The target is NrdH-redoxin from Micrococcaceae.

Target sequence: MCLAQRKKPSVDLKLLTKPECHLCAAAKQTMDEITSEYNIGWQEISTTDHPELAEQFAEEIPVLFINDKQRDFWVIDPARLRLMIEAGLES

Starting antibody Fv: VH: QVQLQQPGAELVMPGASVKLSCKASGYTFSGNNSHWVKQRPGEGLEWIGEIYAFTGSINDNQKFKGKATLTVDKSSSTAYMQLSSLTSEDSAVYYCARESIDYYYGDSLTYWGQGTSVTVSS VL: DIQMTQSPSSLSASLGGKVTITCKASQDINNLLAWYQHKPGKGPRLLIHYASILEPGIPSRFSGSGSGRDYSFSISNLEPVDIATYYCLQEFSGRTFGAGTKLELK

This is the structural model for those sequences.
């Protein structure tokens, strides 16, 4: 299905989560609400599948990554997320 | 407050390799990229590259491909740069730096080590 | 690969005066440009990001401006502590420092 070249999205959103995490539930809701405004998706990365990330980010989960850089954690700020999405879509 | 700790000096033989370290402390943003910067005596700052703490992916200055290898130890918040096949052109001060998530437009190098002086003996 | 042309290479100016340093990028960099101060024996210090935004704790006598390819950095009311080398850094694609500007006081 892939043609000769596939370009990466200018805004690649990932949220690192862990099981039984009340902050993660709130963060996922924010991700869903804000990304729907821009008609873009996001990806959940669970520590159950990535024990090295569980150790690395133990004190910060949930963690928001945009283009593989940490941009927010614990409580994802919707206003800040909108600004970062818009900045990424403009590049 | 964020502090980046680098060894002060390294004396190395031509043709050898050296692995420079940069240990972060007092830091809560484990997923921000680490950068390395070179400065030869009497010259300006030159960007070597960056490594993504989350993925281990590298974005580097093409000039340093094959010379510098960037790694991170995710468990200790320590970034490393290995310089290979050392020559006198590699004698320089090497700085590490870390990005901040304080603001949303650009990824500025906010936190800096004091530099490691590498001397390649003749 | 983005080239940065920084001018001038050196400056000599009087206490209380004003200096301006420029950087020109080889392509549009969308204000993704920072200014650094570097003194011997220390790591570089971030002064300004996104072309014009002062970092916390940086005095207002430092300023930055510009857009597209053309950027300027100014220091007004020069003080002895401003003796340093100043660098621009583009952040649009990879990183490229300007060649630097060495500031001396008369």
């Amino acid at each position: 299905m892939c043609l000769a070249q596939r370009k990466k999205p200018s805004v690649d959103l990932k949220l690192l989560t862990k099981p039984e995490c009340h902050l993660c539930a709130a963060a996922k809701q924010t991700m869903d609400e804000i990304t729907s405004e821009y008609n873009i998706g996001w990806q959940e990365i669970s520590t159950t599948d990535h024990p090295e990330l569980a150790e690395q980010f133990a004190e910060e989960i949930p963690v928001l990554f945009i283009n593989d850089k940490q941009r927010d954690f614990w409580v994802i700020d919707p206003a800040r997320l909108r600004l970062m999405i818009e900045a990424g879509l403009e590049s | 407050q964020v502090q980046l700790q680098q060894p002060g000096a390294e004396l190395v033989m031509p043709g050898a390799s050296v692995k420079l370290s940069c240990k972060a402390s007092g830091y809560t943003f484990s997923g921000n990229n680490s950068h390395w910067v070179k400065q030869r005596p009497g010259e300006g700052l030159e960007w070597i590259g960056e490594i993504y703490a989350f993925t281990g992916s590298i974005n580097d200055n093409q000039k340093f491909k094959g010379k510098a290898t960037l790694t991170v130890d995710k468990s200790s918040s320590t970034a490393y740069m290995q310089l290979s096949s050392l020559t006198s052109e590699d004698s320089a001060v090497y700085y590490c730096a870390r990005e901040s998530i304080d603001y949303y437009y650009g990824d500025s190098l906010t936190y800096w080590g004091q530099g490691t002086s590498v001397t390649v003996s003749s | 690969d983005i080239q940065m042309t920084q001018s001038p290479s050196s400056l000599s100016a009087s206490l209380g005066g004003k200096v301006t340093i420029t950087c020109k990028a080889s392509q549009d960099i969308n204000n993704l440009l920072a200014w650094y101060q570097h003194k011997p024996g220390k790591g570089p210090r971030l002064l300004i990001h996104y072309a014009s935004i002062l970092e916390p704790g940086i005095p207002s006598r430092f300023s930055g401006s510009g857009s597209g390819r053309d950027y300027s950095f100014s220091i007004s009311n020069l003080e002895p502590v401003d003796i340093a080398t100043y660098y621009c850094l583009q952040e649009f694609s990879g990183r490229t420092f300007g060649a630097g500007t060495k500031l001396e006081l008369k």

The structures here are computed, and every binding outcome is judged from those models rather than measured.

Predicted affinity after VH D107S (numbering runs sequentially along each chain) stands far below that of the starting design, which remains the reference. In CDR-H3, Asp107 packs against target Lys69 and forms salt bridges with both Lys69 and Arg71. With serine there, the model finds no reliable way to dock the antibody. A short, neutral side chain cannot balance two positive charges, so the carboxylate is probably an anchor.

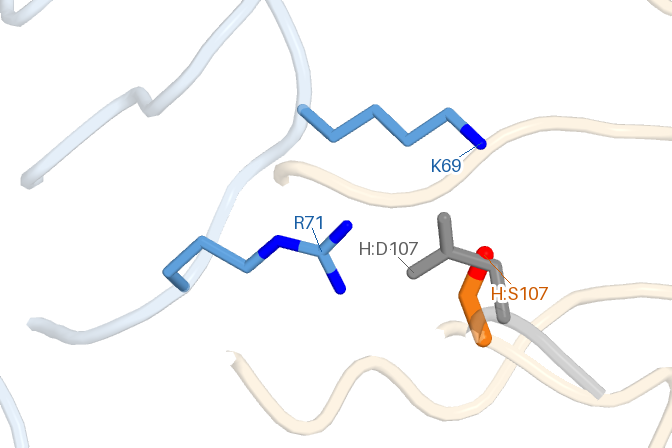
VH D107S laid onto the earlier design's pose beside target Lys69 and Arg71, with the old side chain gray, the new one orange and target residues blue. Only one of the repeated predictions is pictured each time, with dashes for its possible hydrogen bonds; some don't hold up in repeat predictions, and the text doesn't count them.

On this prediction, VH F29S would make binding stronger. Phe29 in CDR-H1 rests against target Gln70 and Phe73, while serine keeps only the Gln70 contact. Losing an aromatic contact does not explain a gain, though a smaller residue may let the loop settle more comfortably. This variant becomes the reference.

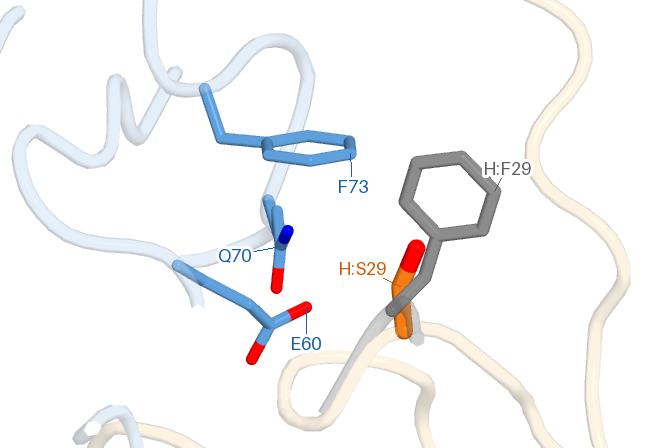
VH F29S with target Glu60, Gln70 and Phe73.

Against the reference, the VH I101D variant loses heavily on modelled affinity. Ile101 in CDR-H3 lies against target Gln70 and Arg71. Aspartate gives up that packing and makes just a backbone hydrogen bond to Arg80. An acid near arginines looks attractive, but no salt bridge forms, and the site appears to prefer the nonpolar bulk of isoleucine, which stays.

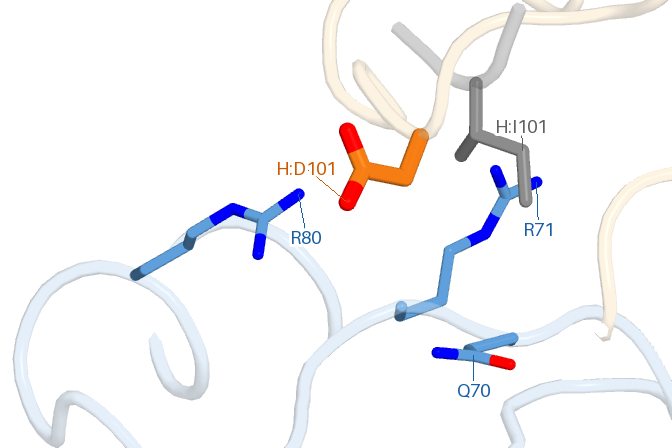
VH I101D with target Gln70, Arg71 and Arg80.

With VH Y103H, predicted affinity for the target improves. Tyr103 in CDR-H3 packs against target Arg71 and Arg80. The smaller histidine only grazes Arg71, and neighboring VH Tyr104 picks up a contact with Arg80. The benefit may come from how the loop rearranges, since histidine itself touches so little. The swap is carried forward.

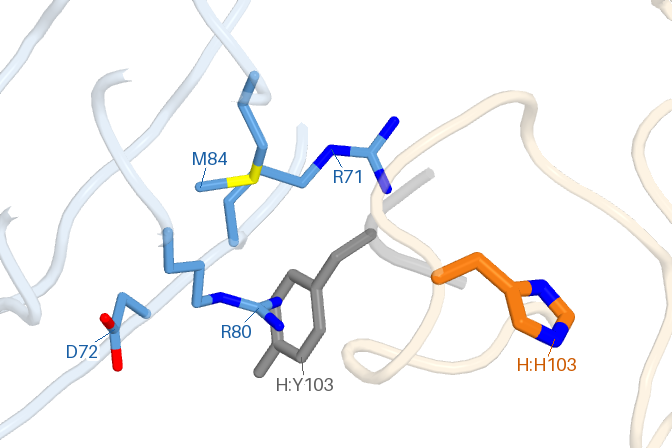
VH Y103H with target Arg71, Asp72, Arg80 and Met84.

Once VH Y105L is introduced, the antibody is expected to become a tighter binder. Tyr105, also in CDR-H3, sits against target Ala87, which leucine hardly reaches. Meanwhile VH Tyr104 trades its Arg80 contact for one with Met84. Trimming position 105 plausibly lets that ring sit better on the nonpolar part of the target helix. This is the new reference.

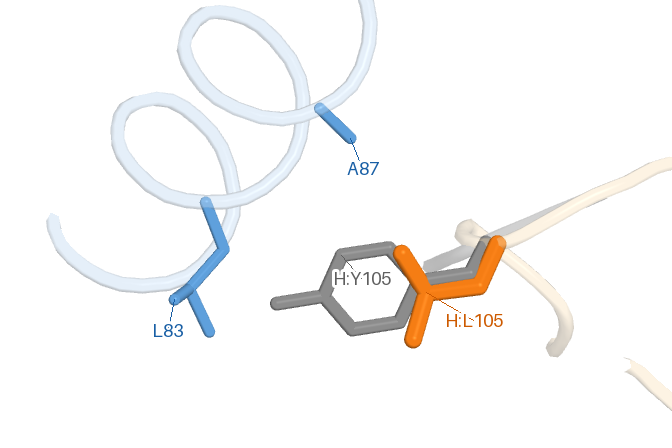
VH Y105L with target Leu83 and Ala87.

In the model, the VH F54T variant engages the target far less strongly than the reference does. Phe54 in CDR-H2 nestles among target Lys14, Leu53, Phe57, Phe65 and Asp68. Threonine still touches the two phenylalanines and adds a hydrogen bond to the Asp68 backbone, but it no longer reaches Lys14 or Leu53. Target Lys69 also loses its salt bridge with VH Glu50 and its packing with VH Glu99. A new hydrogen bond seems poor payment for underfilling a largely hydrophobic pocket, and Phe54 is kept.

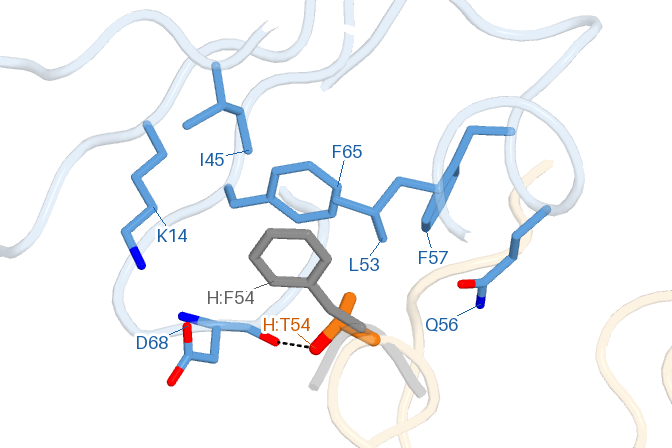
VH F54T with target Lys14, Leu53, Phe57, Phe65, Asp68 and nearby residues.

Computed affinity after VH Y104F stands about level with that of the reference. Either ring at this CDR-H3 position lies against target Leu83 and Met84, which suggests that the ring does the work and the hydroxyl adds little. The reference keeps its tyrosine.

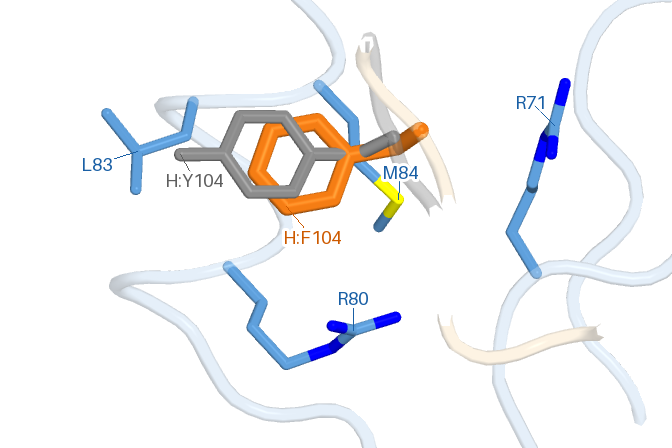
VH Y104F with target Arg71, Arg80, Leu83 and Met84.

The prediction is that VH Y52V would make binding much weaker. Tyr52 in CDR-H2 covers target Asp68 and Lys69, whereas valine merely brushes Asp68. Lys69 also loses its packing with VH Asn33 and its salt bridge with VH Glu50, and a new contact between VH Tyr27 and target Phe73 does not make up for it. The tyrosine ring likely helps hold the long lysine side chain among its partners. The swap is dropped.

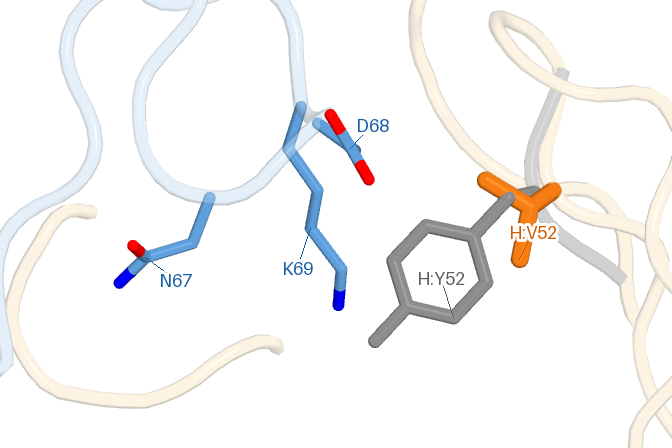
VH Y52V with target Asn67, Asp68 and Lys69.

Set against the reference, the VH G31A variant loses by a wide margin on predicted affinity. Gly31 in CDR-H1 hydrogen bonds through its backbone to target Gln70, including a direct backbone-to-backbone bond. Alanine packs against Phe57 and Gln70 but loses those bonds, and VH Ser30 loses its hold on target Phe57 and Glu60. Even a methyl group appears enough to push the loop away from the target strand, so glycine remains.

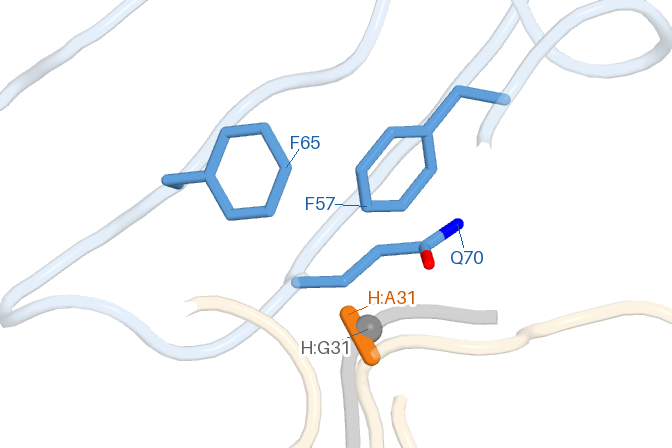
VH G31A with target Phe57, Phe65 and Gln70.

For VH A53P, modelled affinity improves. Alanine and proline at this CDR-H2 position make the same backbone hydrogen bond to target Gln56. Elsewhere, VH Tyr27 gains packing with target Phe73 and VH Tyr104 with Ala87, while the salt bridge from VH Glu50 to Lys69 goes. Proline restricts the backbone, so it may hold the loop in a shape that presents VH Phe54 well. This variant takes over as the reference.

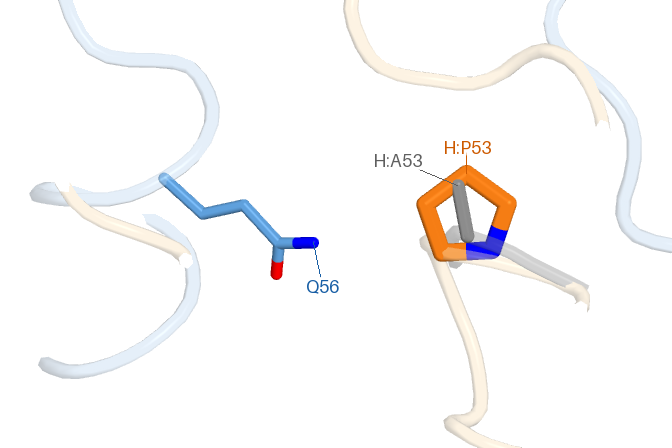
VH A53P with target Gln56.

With VH Y27V in place, the antibody is predicted to be neither a clearly tighter nor a clearly weaker binder. Tyr27 in CDR-H1 hydrogen bonds to target Glu60 and leans on Glu60 and Phe73, while valine makes no lasting contact. Those interactions evidently contribute little on balance. The reference is unchanged.

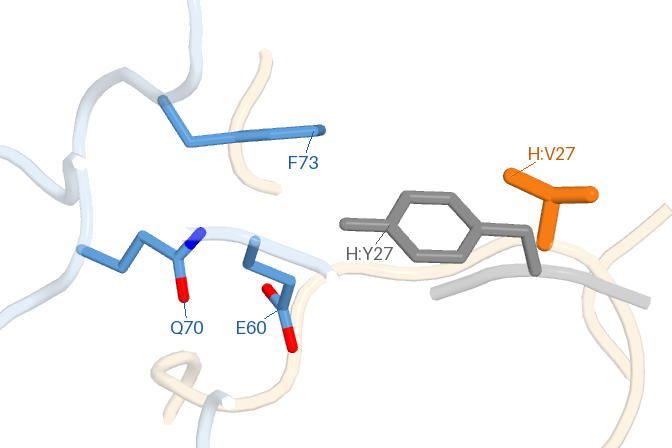
VH Y27V with target Glu60, Gln70 and Phe73.

The VH P53S variant is expected to engage the target less strongly than the reference does. The backbone hydrogen bond to target Gln56 survives, so contacts do not account for the drop. Alanine, serine and proline all make this bond and proline fares best, which fits the idea that loop stiffness matters here. Proline stays.

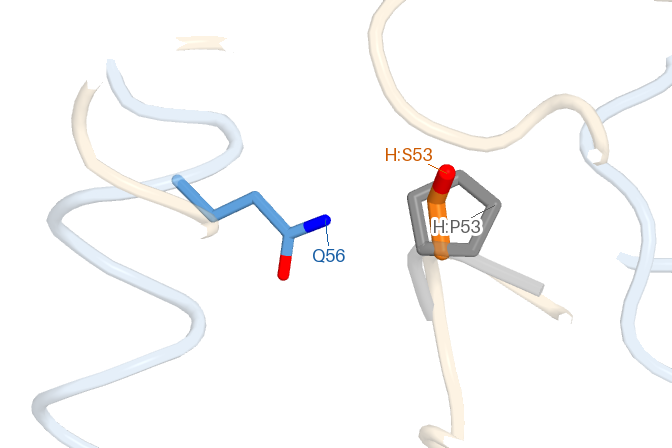
VH P53S with target Gln56.

Predicted affinity after VH N33Q falls far below that of the reference. Both amides at this CDR-H1 position pack against target Lys69. With glutamine, however, VH Tyr52 loses its contact with that lysine and VH Tyr104 comes off target Ala87. VL Arg95 no longer sits close to Lys69, but easing that like-charge pairing does not rescue the variant. The extra methylene probably disturbs a closely fitted site, and asparagine is retained.

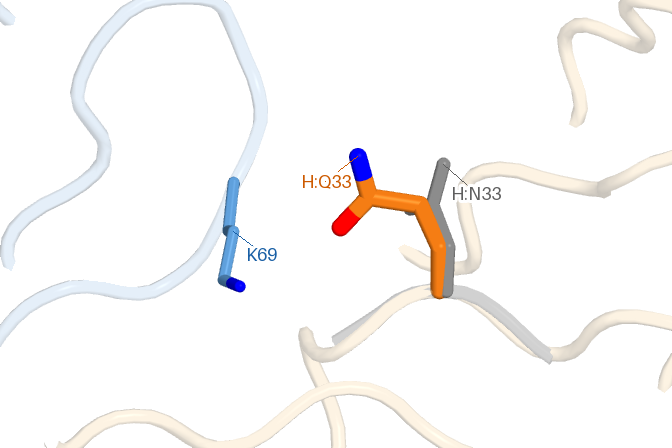
VH N33Q with target Lys69.

By this calculation, VH F54L would make binding far weaker. Of the target residues surrounding Phe54, leucine touches only Phe57. VH Tyr52 gains a hydrogen bond to the target Asp68 backbone, but CDR-H1 loosens from target Gln70, losing the Ser29 packing and the hydrogen bonds from Gly31 and Asn32 to its backbone. Together with the threonine result, this suggests that hydrophobicity alone is not enough and that the pocket needs a broad, flat ring. Phe54 stays.

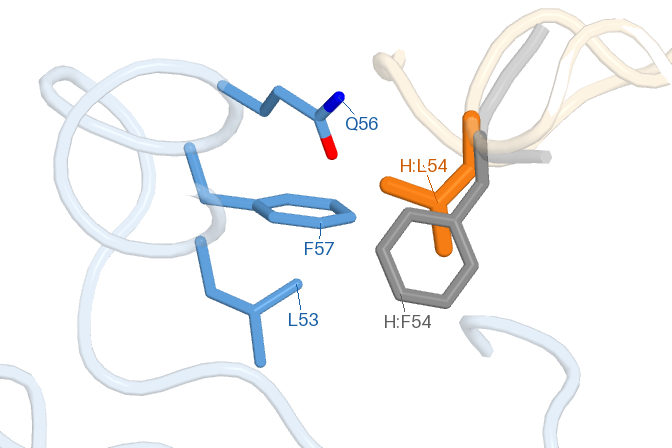
VH F54L with target Leu53, Gln56 and Phe57, the old binder laid onto the new pose.

Compared with the reference, the VH G31Q variant loses badly on computed affinity. In place of glycine's backbone bonds to target Gln70, there is no trustworthy docked structure to inspect. Glutamine can hydrogen bond, but it presumably has no room where even alanine is disruptive. It is not kept.

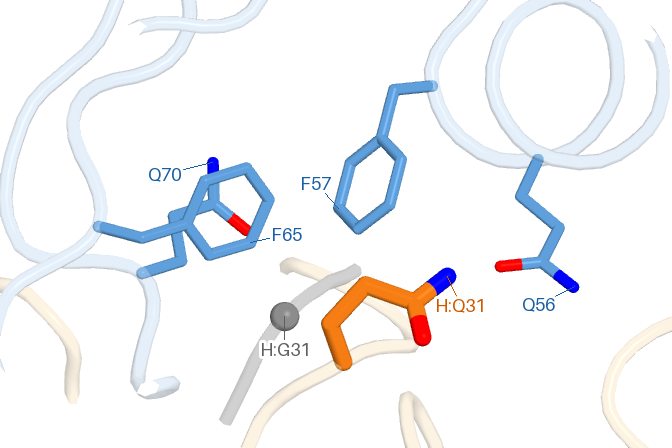
VH G31Q with target Gln56, Phe57, Phe65 and Gln70.

With VH G31P, predicted affinity worsens sharply, and again the model cannot place the antibody with confidence. Proline adds bulk, limits backbone angles and lacks the amide hydrogen, any of which could spoil the pairing with target Gln70. All the replacements point to a need for glycine's small size or conformational freedom, and the reference keeps it.

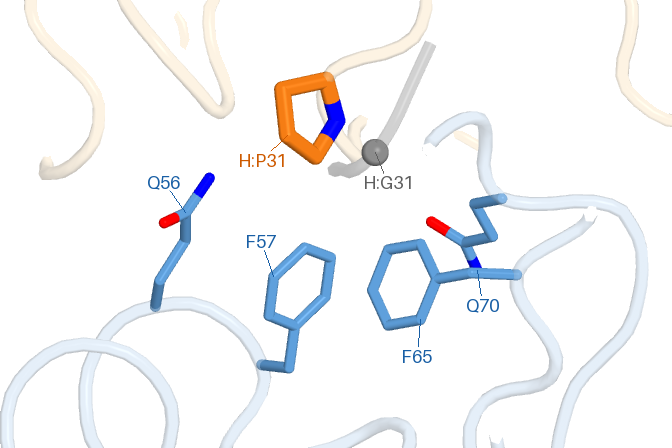
VH G31P with target Gln56, Phe57, Phe65 and Gln70.

Once VH S30E is introduced, the antibody becomes a weaker binder in the model. Ser30 in CDR-H1 packs against target Phe57, makes backbone hydrogen bonds to Glu60 and Gln70, and adds a side-chain hydrogen bond to Glu60. Glutamate keeps the Phe57 contact and the backbone bonds but replaces the side-chain bond with packing against Glu60. Exchanging a hydrogen bond donor for a like charge is the likely cost, and serine remains.

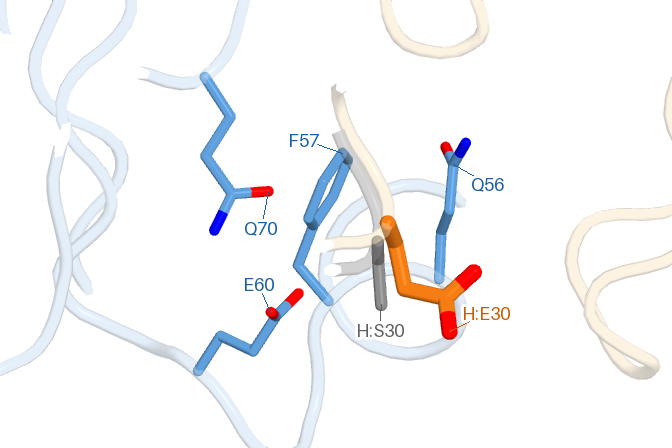
VH S30E with target Gln56, Phe57, Glu60 and Gln70.

The best design overall carries VH F29S, A53P, Y103H and Y105L, with VL unchanged. Its interface is modelled with confidence, and it is predicted to bind far better than the starting design.

Final sequence: VH: QVQLQQPGAELVMPGASVKLSCKASGYTSSGNNSHWVKQRPGEGLEWIGEIYPFTGSINDNQKFKGKATLTVDKSSSTAYMQLSSLTSEDSAVYYCARESIDHYLGDSLTYWGQGTSVTVSS VL: DIQMTQSPSSLSASLGGKVTITCKASQDINNLLAWYQHKPGKGPRLLIHYASILEPGIPSRFSGSGSGRDYSFSISNLEPVDIATYYCLQEFSGRTFGAGTKLELK

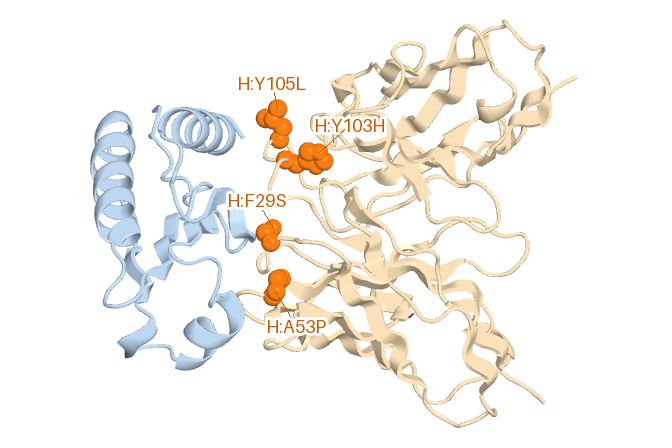
The whole final complex, with the target pale blue, the binder pale orange and the side chains that differ from the start shown as orange spheres.

For this target, the predictions favor a binder that grips the strand running from Lys69 to Arg71 and fills the nearby pocket lined by Leu53, Phe57 and Phe65. That means phenylalanine at VH 54 for the pocket, glycine at VH 31 for backbone pairing with target Gln70, and an acid at VH 107 for target Lys69 and Arg71. VH Tyr52 and the short amide of VH Asn33 should flank Lys69, with nonpolar VH Ile101 lying against Gln70 and Arg71. VH 30 suits a small hydrogen bond donor facing target Glu60, and either tyrosine or phenylalanine serves at VH 104 against target Leu83 and Met84.

Around that core, the models prefer proline at VH 53 and the smaller Ser29, His103 and Leu105 over the original aromatics, so more contact at a given position is not always better. They argue against any side chain at VH 31, shrinking VH 52 or 54, lengthening VH 33, removing the charge at VH 107, and placing an acid at VH 30 or 101.